User: The target is the periplasmic mercury ion-binding protein: MKKLFAALALAAVAPAWAAMQTVTLSVPGMTCETCPITVKHALSKVDGVSKTEVSFEKRQAVVTFDDAKTSVQKLIKATEDAGYPSSVKH
The starting nanobody, numbered sequentially, is: QWQLVESGGGLVQAGGSLRLSCTASGFTFSTYLMGWYRQTAGNEREWVAFIDGDDITVYADSVKGRFTISRDNAKNTVYLQMNSLKPEDTAVYYCAAYYYDPRRPRPEHRYWGQGTPVTVSS

The predicted pose of the binder on its target:
């Protein structure tokens, strides 16, 4: 009986709702002066994204997001739909 | 007619600050992509920062952390706050406006102001 309480207590440790993930996306198609604003706009509109840092010079976007609300695959789709295919930079 | 009028340029010591303003007239300001460019003698204009109608901002790497773009749609004005200025920031600064539809990948029809010169001395 006492061991059953430990399993339920782990489910109640919900500080994970504040846990953010960070991913770096390579965006090689960002070759124009206005390309960065389009990429940043697309990523910033995804529900669960809290921060987007876009570098034209590095052709990349660094995205901070809530993994309970969105995923890397949804971020990649957002840039693809805006005309800027992307992939995870390793 | 579109008109963009820059102001706030001048001479400043390295490490100092300036705030540029650009006031737009003759159109609906709130839907346009606004930006700042700069140009040194003998070179093409280079972008510095953009701000869209949703207040999304981007910066050139050379000015990140030092410059801040903002807009006030009620005043039809875009600002560039320039801090920690370096001699390399010496240029004529131009305000730019683009008609921007976020459903399209490229903004259309770029408009320029007259420019405001900024000199940063050592």
């Amino acid at each position: 009986m006492k061991k059953l309480f430990a399993a339920l207590a782990l489910a109640a440790v919900a500080p994970a709702w504040a846990a953010m993930q960070t991913v770096t996306l390579s965006v090689p198609g960002m070759t124009c002066e206005t390309c960065p604003i389009t990429v940043k706009h697309a990523l910033s509109k995804v529900d669960g994204v809290s921060k987007t840092e876009v570098s034209f010079e590095k052709r990349q976007a660094v995205v901070t997001f809530d993994d309970a609300k969105t995923s890397v695959q949804k971020l990649i789709k957002a840039t693809e739909d805006a005309g800027y295919p992307s992939s995870v930079k390793h | 007619q579109w008109q963009l009028v820059e102001s706030g340029g001048g001479l400043v010591q390295a490490g100092g600050s300036l705030r540029l303003s650009c006031t737009a007239s003759g159109f609906t300001f709130s839907t346009y992509l606004m930006g700042w460019y700069r140009q040194t003698a003998g070179n093409e204009r280079e972008w510095v920062a953009f701000i869209d109608g949703d207040d999304i901002t981007v910066y050139a790497d050379s000015v990140k952390g030092r410059f801040t773009i903002s807009r006030d749609n009620a005043k039809n004005t875009v600002y560039l706050q320039m801090n920690s200025l370096k001699p390399e920031d010496t240029a004529v600064y131009y305000c730019a406006a683009y008609y921007y539809d976020p459903r399209r990948p490229r903004p259309e029809h770029r408009y320029w102001g007259q420019g405001t010169p900024v000199t940063v001395s050592s």

Expert: Every structure and effect on binding described here is computed rather than measured.

User: The binder's R103 and H109, in CDR3, make no lasting target contact. How does R103V/H109S affect the bound state?

Expert: It is predicted to be essentially unaltered. Neither new residue engages the target, and the starting design remains the baseline.

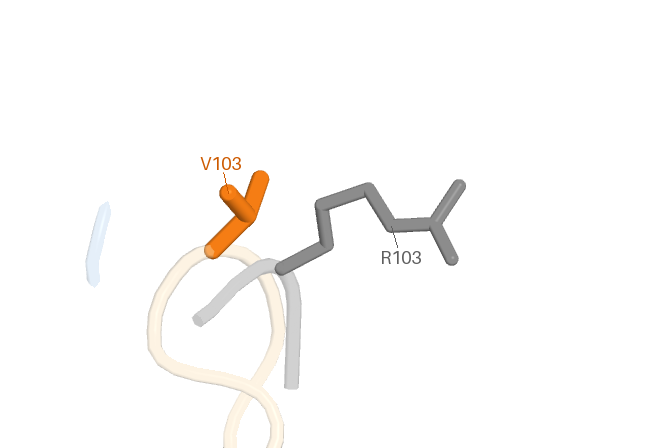
R103V, with no target residue near enough to draw; close-ups show old side chains gray, new ones orange and target residues blue. In every panel, a dashed line is a polar contact in that particular model; the description keeps to bonds found in a majority of the models.

User: In CDR3, Y98 and P107 both rest against the target's helical T34. In which direction does Y98F/P107Y push binding?

Expert: Upward, by prediction, making this the baseline. F98 keeps the T34 contact, Y107 spans target T34 and I37, and binder F50 now meets target E33. The larger ring at 107 may cover the helix better, though either swap could be responsible.

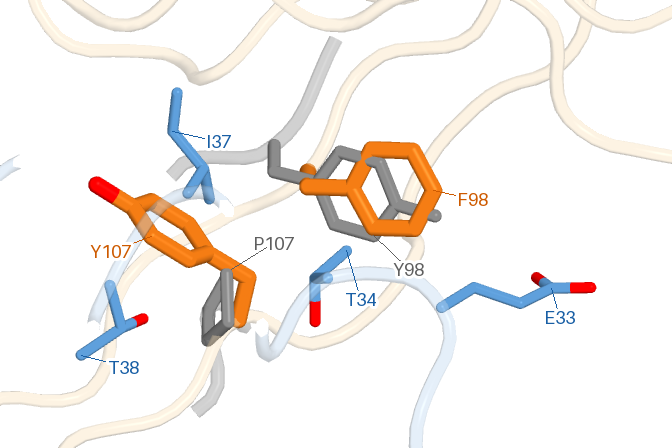
Y98F/P107Y beside target E33, T34, I37 and T38.

User: Both those rings touch target T34, and Y107 also reaches I37. Does F98V/Y107E weaken or strengthen the association?

Expert: It greatly weakens the modelled association. V98 only grazes T34 and E107 has no stable contact. Binder E108 gains a hydrogen bond to target T34, and R110 a salt bridge to target E33, but these apparently cannot replace the aromatic packing.

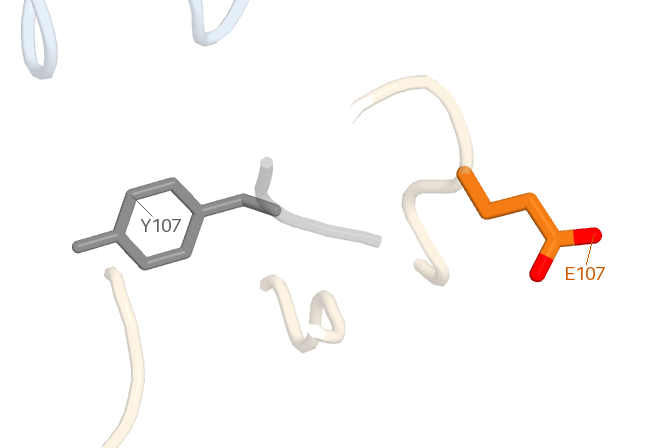
Y107E, with the old binder overlaid on the new pose and no target residue close enough to draw.

User: S30 in CDR1 has no steady contact, while Y107 covers target T34 and I37. Is S30D/Y107P likely to reinforce the interaction?

Expert: No, it is predicted to undermine it. P107 touches only T34. Losing the tyrosine's reach probably outweighs gains such as binder P105 meeting target Y84, although S30D may contribute.

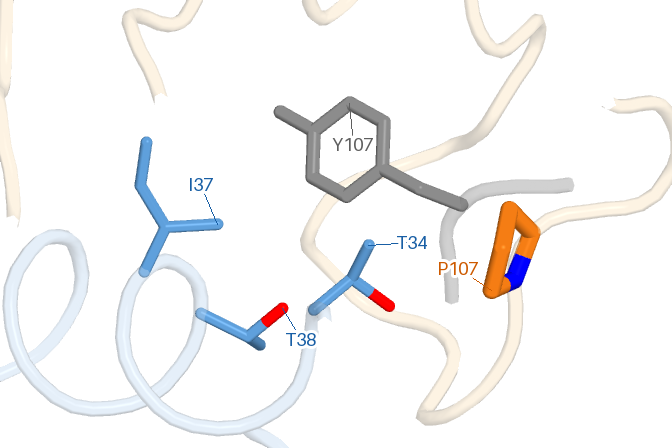
Y107P beside target T34, I37 and T38.

User: D101 in CDR3 has no regular partner on the target. True or false: D101N makes a weaker binder.

Expert: False, it is predicted to bind more strongly and becomes the baseline. N101 also lacks a partner, but binder P105 meets target G83 and forms a backbone hydrogen bond with Y84, while binder R106 reaches target C32. A few contacts elsewhere disappear. Removing the charge may let CDR3 settle against these target loops.

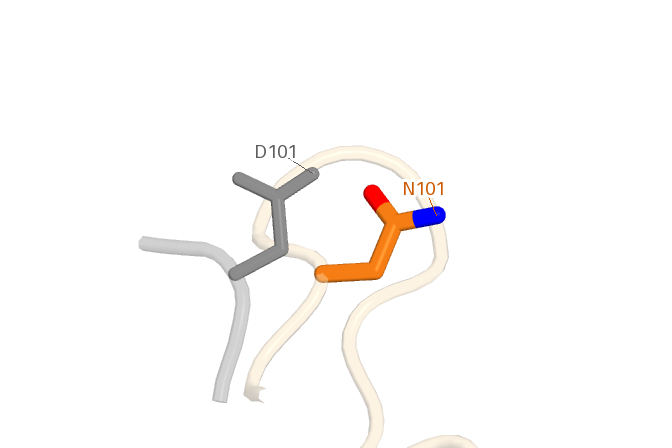
D101N, with no target residue within drawing range.

User: I56 in CDR2 lies against the target's helical K40 and H41. How would you describe the impact of I56H?

Expert: Negligible, in the prediction, so the baseline stands. H56 touches target H41 and S44 and hydrogen-bonds to H41, while binder D52 loses its own bond to H41. That may be an even trade.

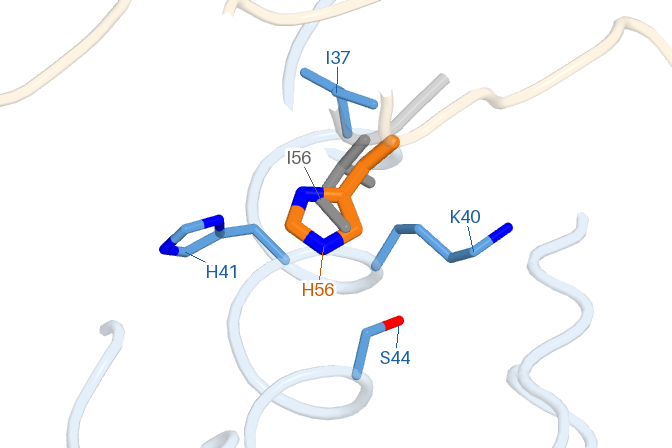
I56H among target I37, K40, H41 and S44.

User: P102 in CDR3 has no steady contact, and Y107 now meets target T34 through packing and a backbone hydrogen bond. What does P102E/Y107F do to the bound state?

Expert: The modelled complex is strongly destabilised. F107 touches target T34 and I37 and E102 finds no partner, but CDR3 lets go of target C32, G83 and Y84. The loop may need proline's rigidity, tyrosine's hydroxyl or both.

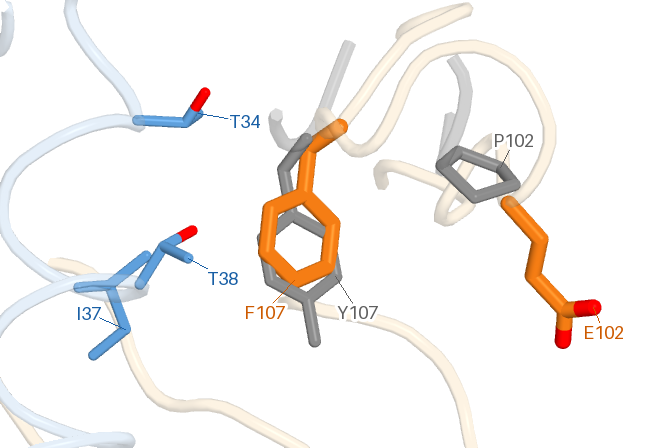
P102E/Y107F with target T34, I37 and T38.

User: In CDR2, D52 hydrogen-bonds to target H41, and I56 touches K40 and H41. Does D52T/I56L weaken or strengthen the association?

Expert: Neither, by prediction, and it is not kept. T52 exchanges the hydrogen bond for packing against target I37, while L56 retains isoleucine's partners, as seems reasonable for a similar hydrophobic side chain.

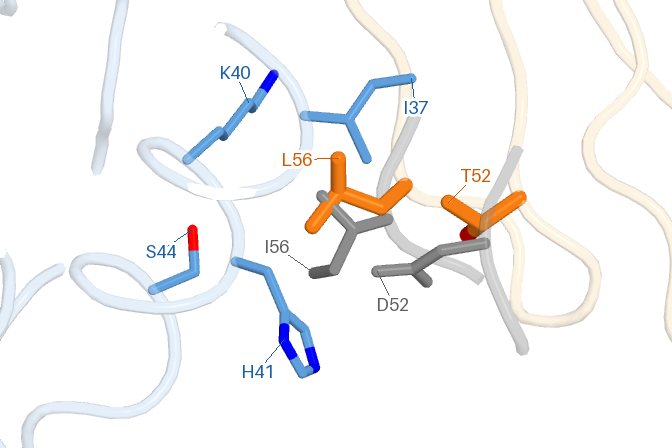
D52T/I56L near target I37, K40, H41 and S44.

User: V58 in CDR2 touches target I37, while Y99 in CDR3 has no lasting contact. Is V58D/Y99E likely to reinforce the interaction?

Expert: Yes, reinforcement is predicted, and this mutant becomes the baseline. D58 forms a salt bridge with target K40, while E99 remains unengaged. Binder R110 also pairs with target E33, and F50 reaches target I37. Matching the lysine's charge is a plausible cause, though the swaps are not separated here.

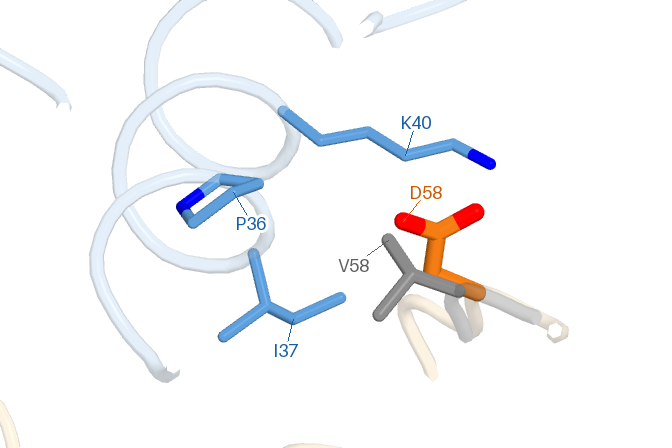
V58D beside target P36, I37 and K40.

User: Binder I56 still leans on target K40 and H41. True or false: I56N makes a weaker binder.

Expert: True, predicted binding is much weaker. N56 touches only H41, whose hydrogen bond passes from binder D52 to D54. Since histidine and leucine are tolerated in earlier mutants, asparagine may offer too little packing surface.

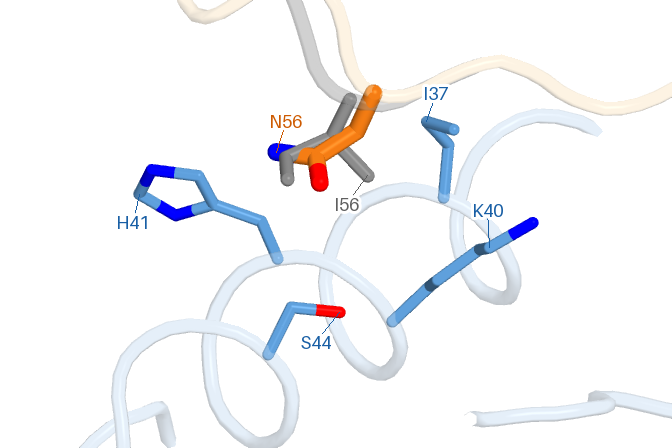
I56N with target I37, K40, H41 and S44.

User: Next to that isoleucine, binder T57 makes a backbone hydrogen bond with target K40. How would you describe the impact of I56Y/T57W?

Expert: Strongly negative, according to the prediction. The binder shifts, Y56 lands on target S44 and K45, W57 has no stable contact, and binder R110 loses its salt bridge. Two large rings may be too bulky for the original fit.

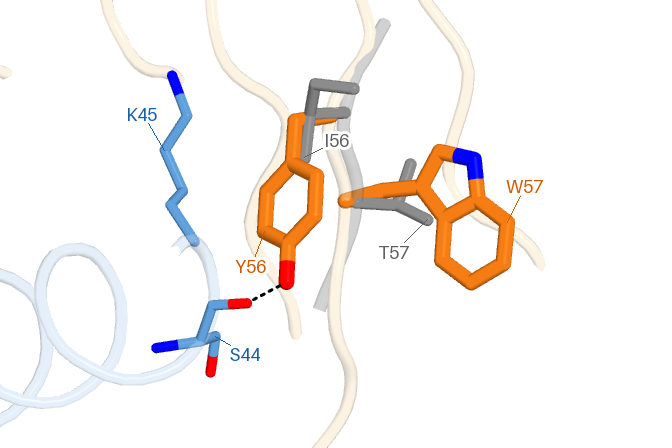
I56Y/T57W near target S44 and K45, with the old binder overlaid on the new pose.

User: How does T57V alone affect the bound state, given that bond to target K40?

Expert: The computed bound state is about as stable, and the baseline stays. V57 keeps the bond, presumably because it uses the backbone and valine resembles threonine in shape.

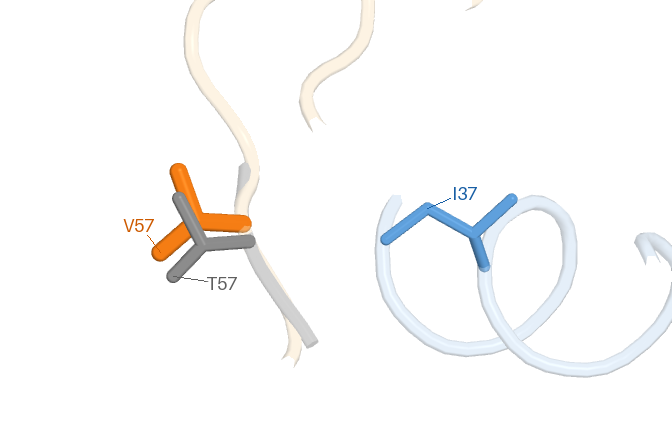
T57V beside target I37.

User: L33 in CDR1 touches target T34 and I37, and Y107 holds T34. In which direction does L33F/Y107P push binding?

Expert: Sharply downward, by prediction. F33 meets target I37 and H41, P107 loses contact, and the binder's framework Y37 loses its hydrogen bond to target E33. Both mutants restoring P107 fare worse, which casts suspicion on it, though the bulkier F33 may add to the damage.

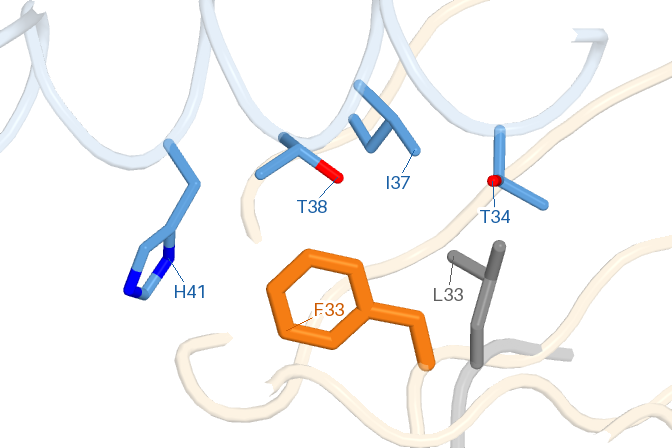
L33F among target T34, I37, T38 and H41.

User: R106 in CDR3 rests on the target's loop residue C32. Does R106Y weaken or strengthen the association?

Expert: It weakens the predicted association. Y106 still touches C32, but binder P105 leaves target G83 and the salt bridge from binder R110 to target E33 disappears. A rigid ring may seat CDR3 less well than flexible arginine.

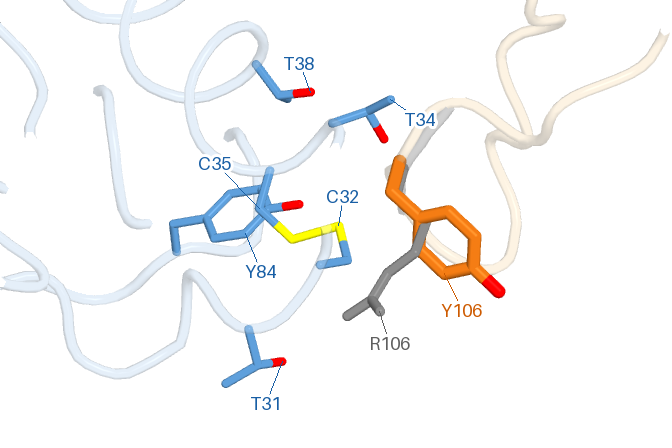
R106Y near target T31, C32, T34, C35, T38 and Y84.

User: F50 in CDR2 covers target T34 and I37, and R106 touches C32. Is F50D/R106M likely to reinforce the interaction?

Expert: No, it is predicted to undermine it severely. No reliable pose emerges, so contacts cannot explain the result. Putting a charge where a ring covers nonpolar surface could be costly, but R106M may matter too.

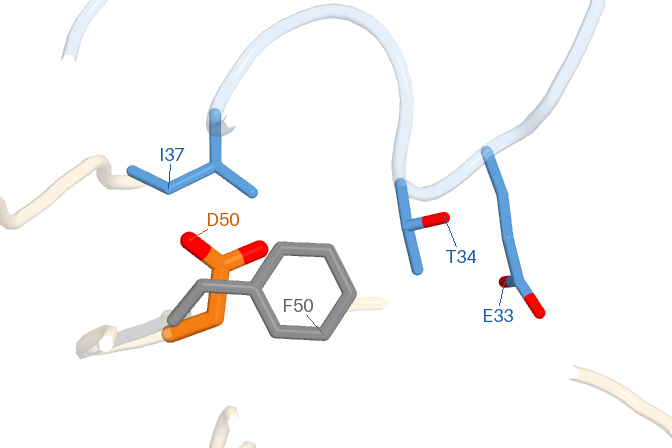
F50D overlaid on the earlier design's pose, with target E33, T34 and I37.

User: In CDR2, D54 touches target H41 and D58 pairs with target K40. True or false: D54N/D58I makes a weaker binder.

Expert: True, it is expected to bind more weakly. N54 only brushes H41, while I58 sits against target P36, I37 and V54. That added packing apparently fails to make up for the lost salt bridge and looser H41 contact.

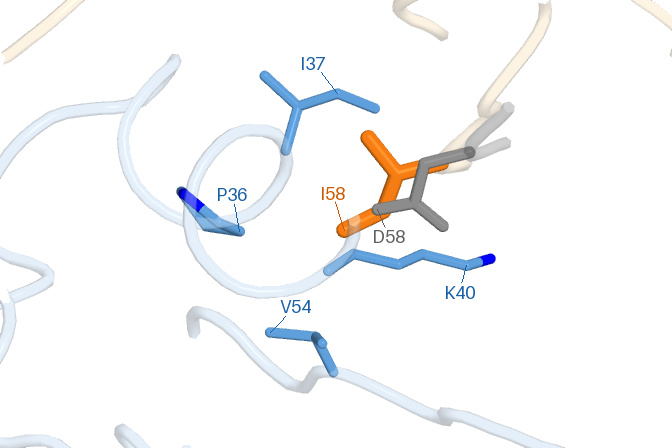
D58I beside target P36, I37, K40 and V54.

User: Which design comes out best overall?

Expert: The baseline carrying V58D/Y98F/Y99E/D101N/P107Y, which has a confidently modelled interface and far better predicted binding than the start: QWQLVESGGGLVQAGGSLRLSCTASGFTFSTYLMGWYRQTAGNEREWVAFIDGDDITDYADSVKGRFTISRDNAKNTVYLQMNSLKPEDTAVYYCAAFEYNPRRPRYEHRYWGQGTPVTVSS

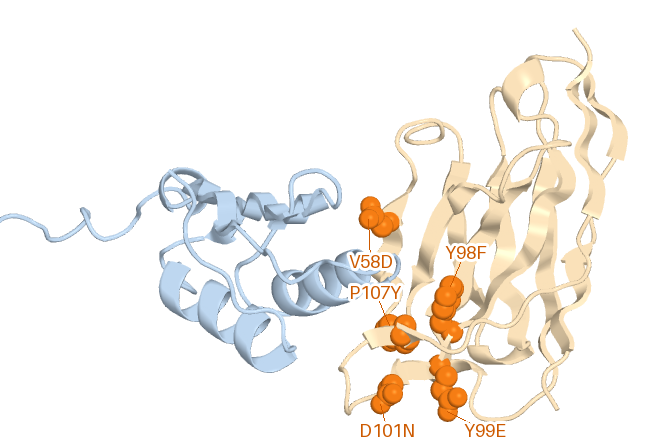
The final complex, with the target pale blue, the binder pale orange and side chains that differ from the start as orange spheres.

User: What does this target want from a binder?

Expert: The predictions favor hydrophobic and aromatic cover over target T34 and I37, supplied by binder L33, F50, F98 and Y107. Around that patch they favor complementary polar partners: binder D58 for target K40, and binder R110 and Y37 for target E33. In CDR3, neutral N101 is preferred to aspartate, with P105 and R106 meeting the target's loops.

Near target K40 and H41, binder position 56 appears to suit a medium-sized side chain that packs well, while 57 contributes its backbone and accepts threonine or valine. The predictions disfavor binder N56 and Y106. Paired swaps, where blame is less certain, also argue against large rings at both 56 and 57, a charge at 50, replacing P102, and giving up the aromatic side chains at 98 and 107.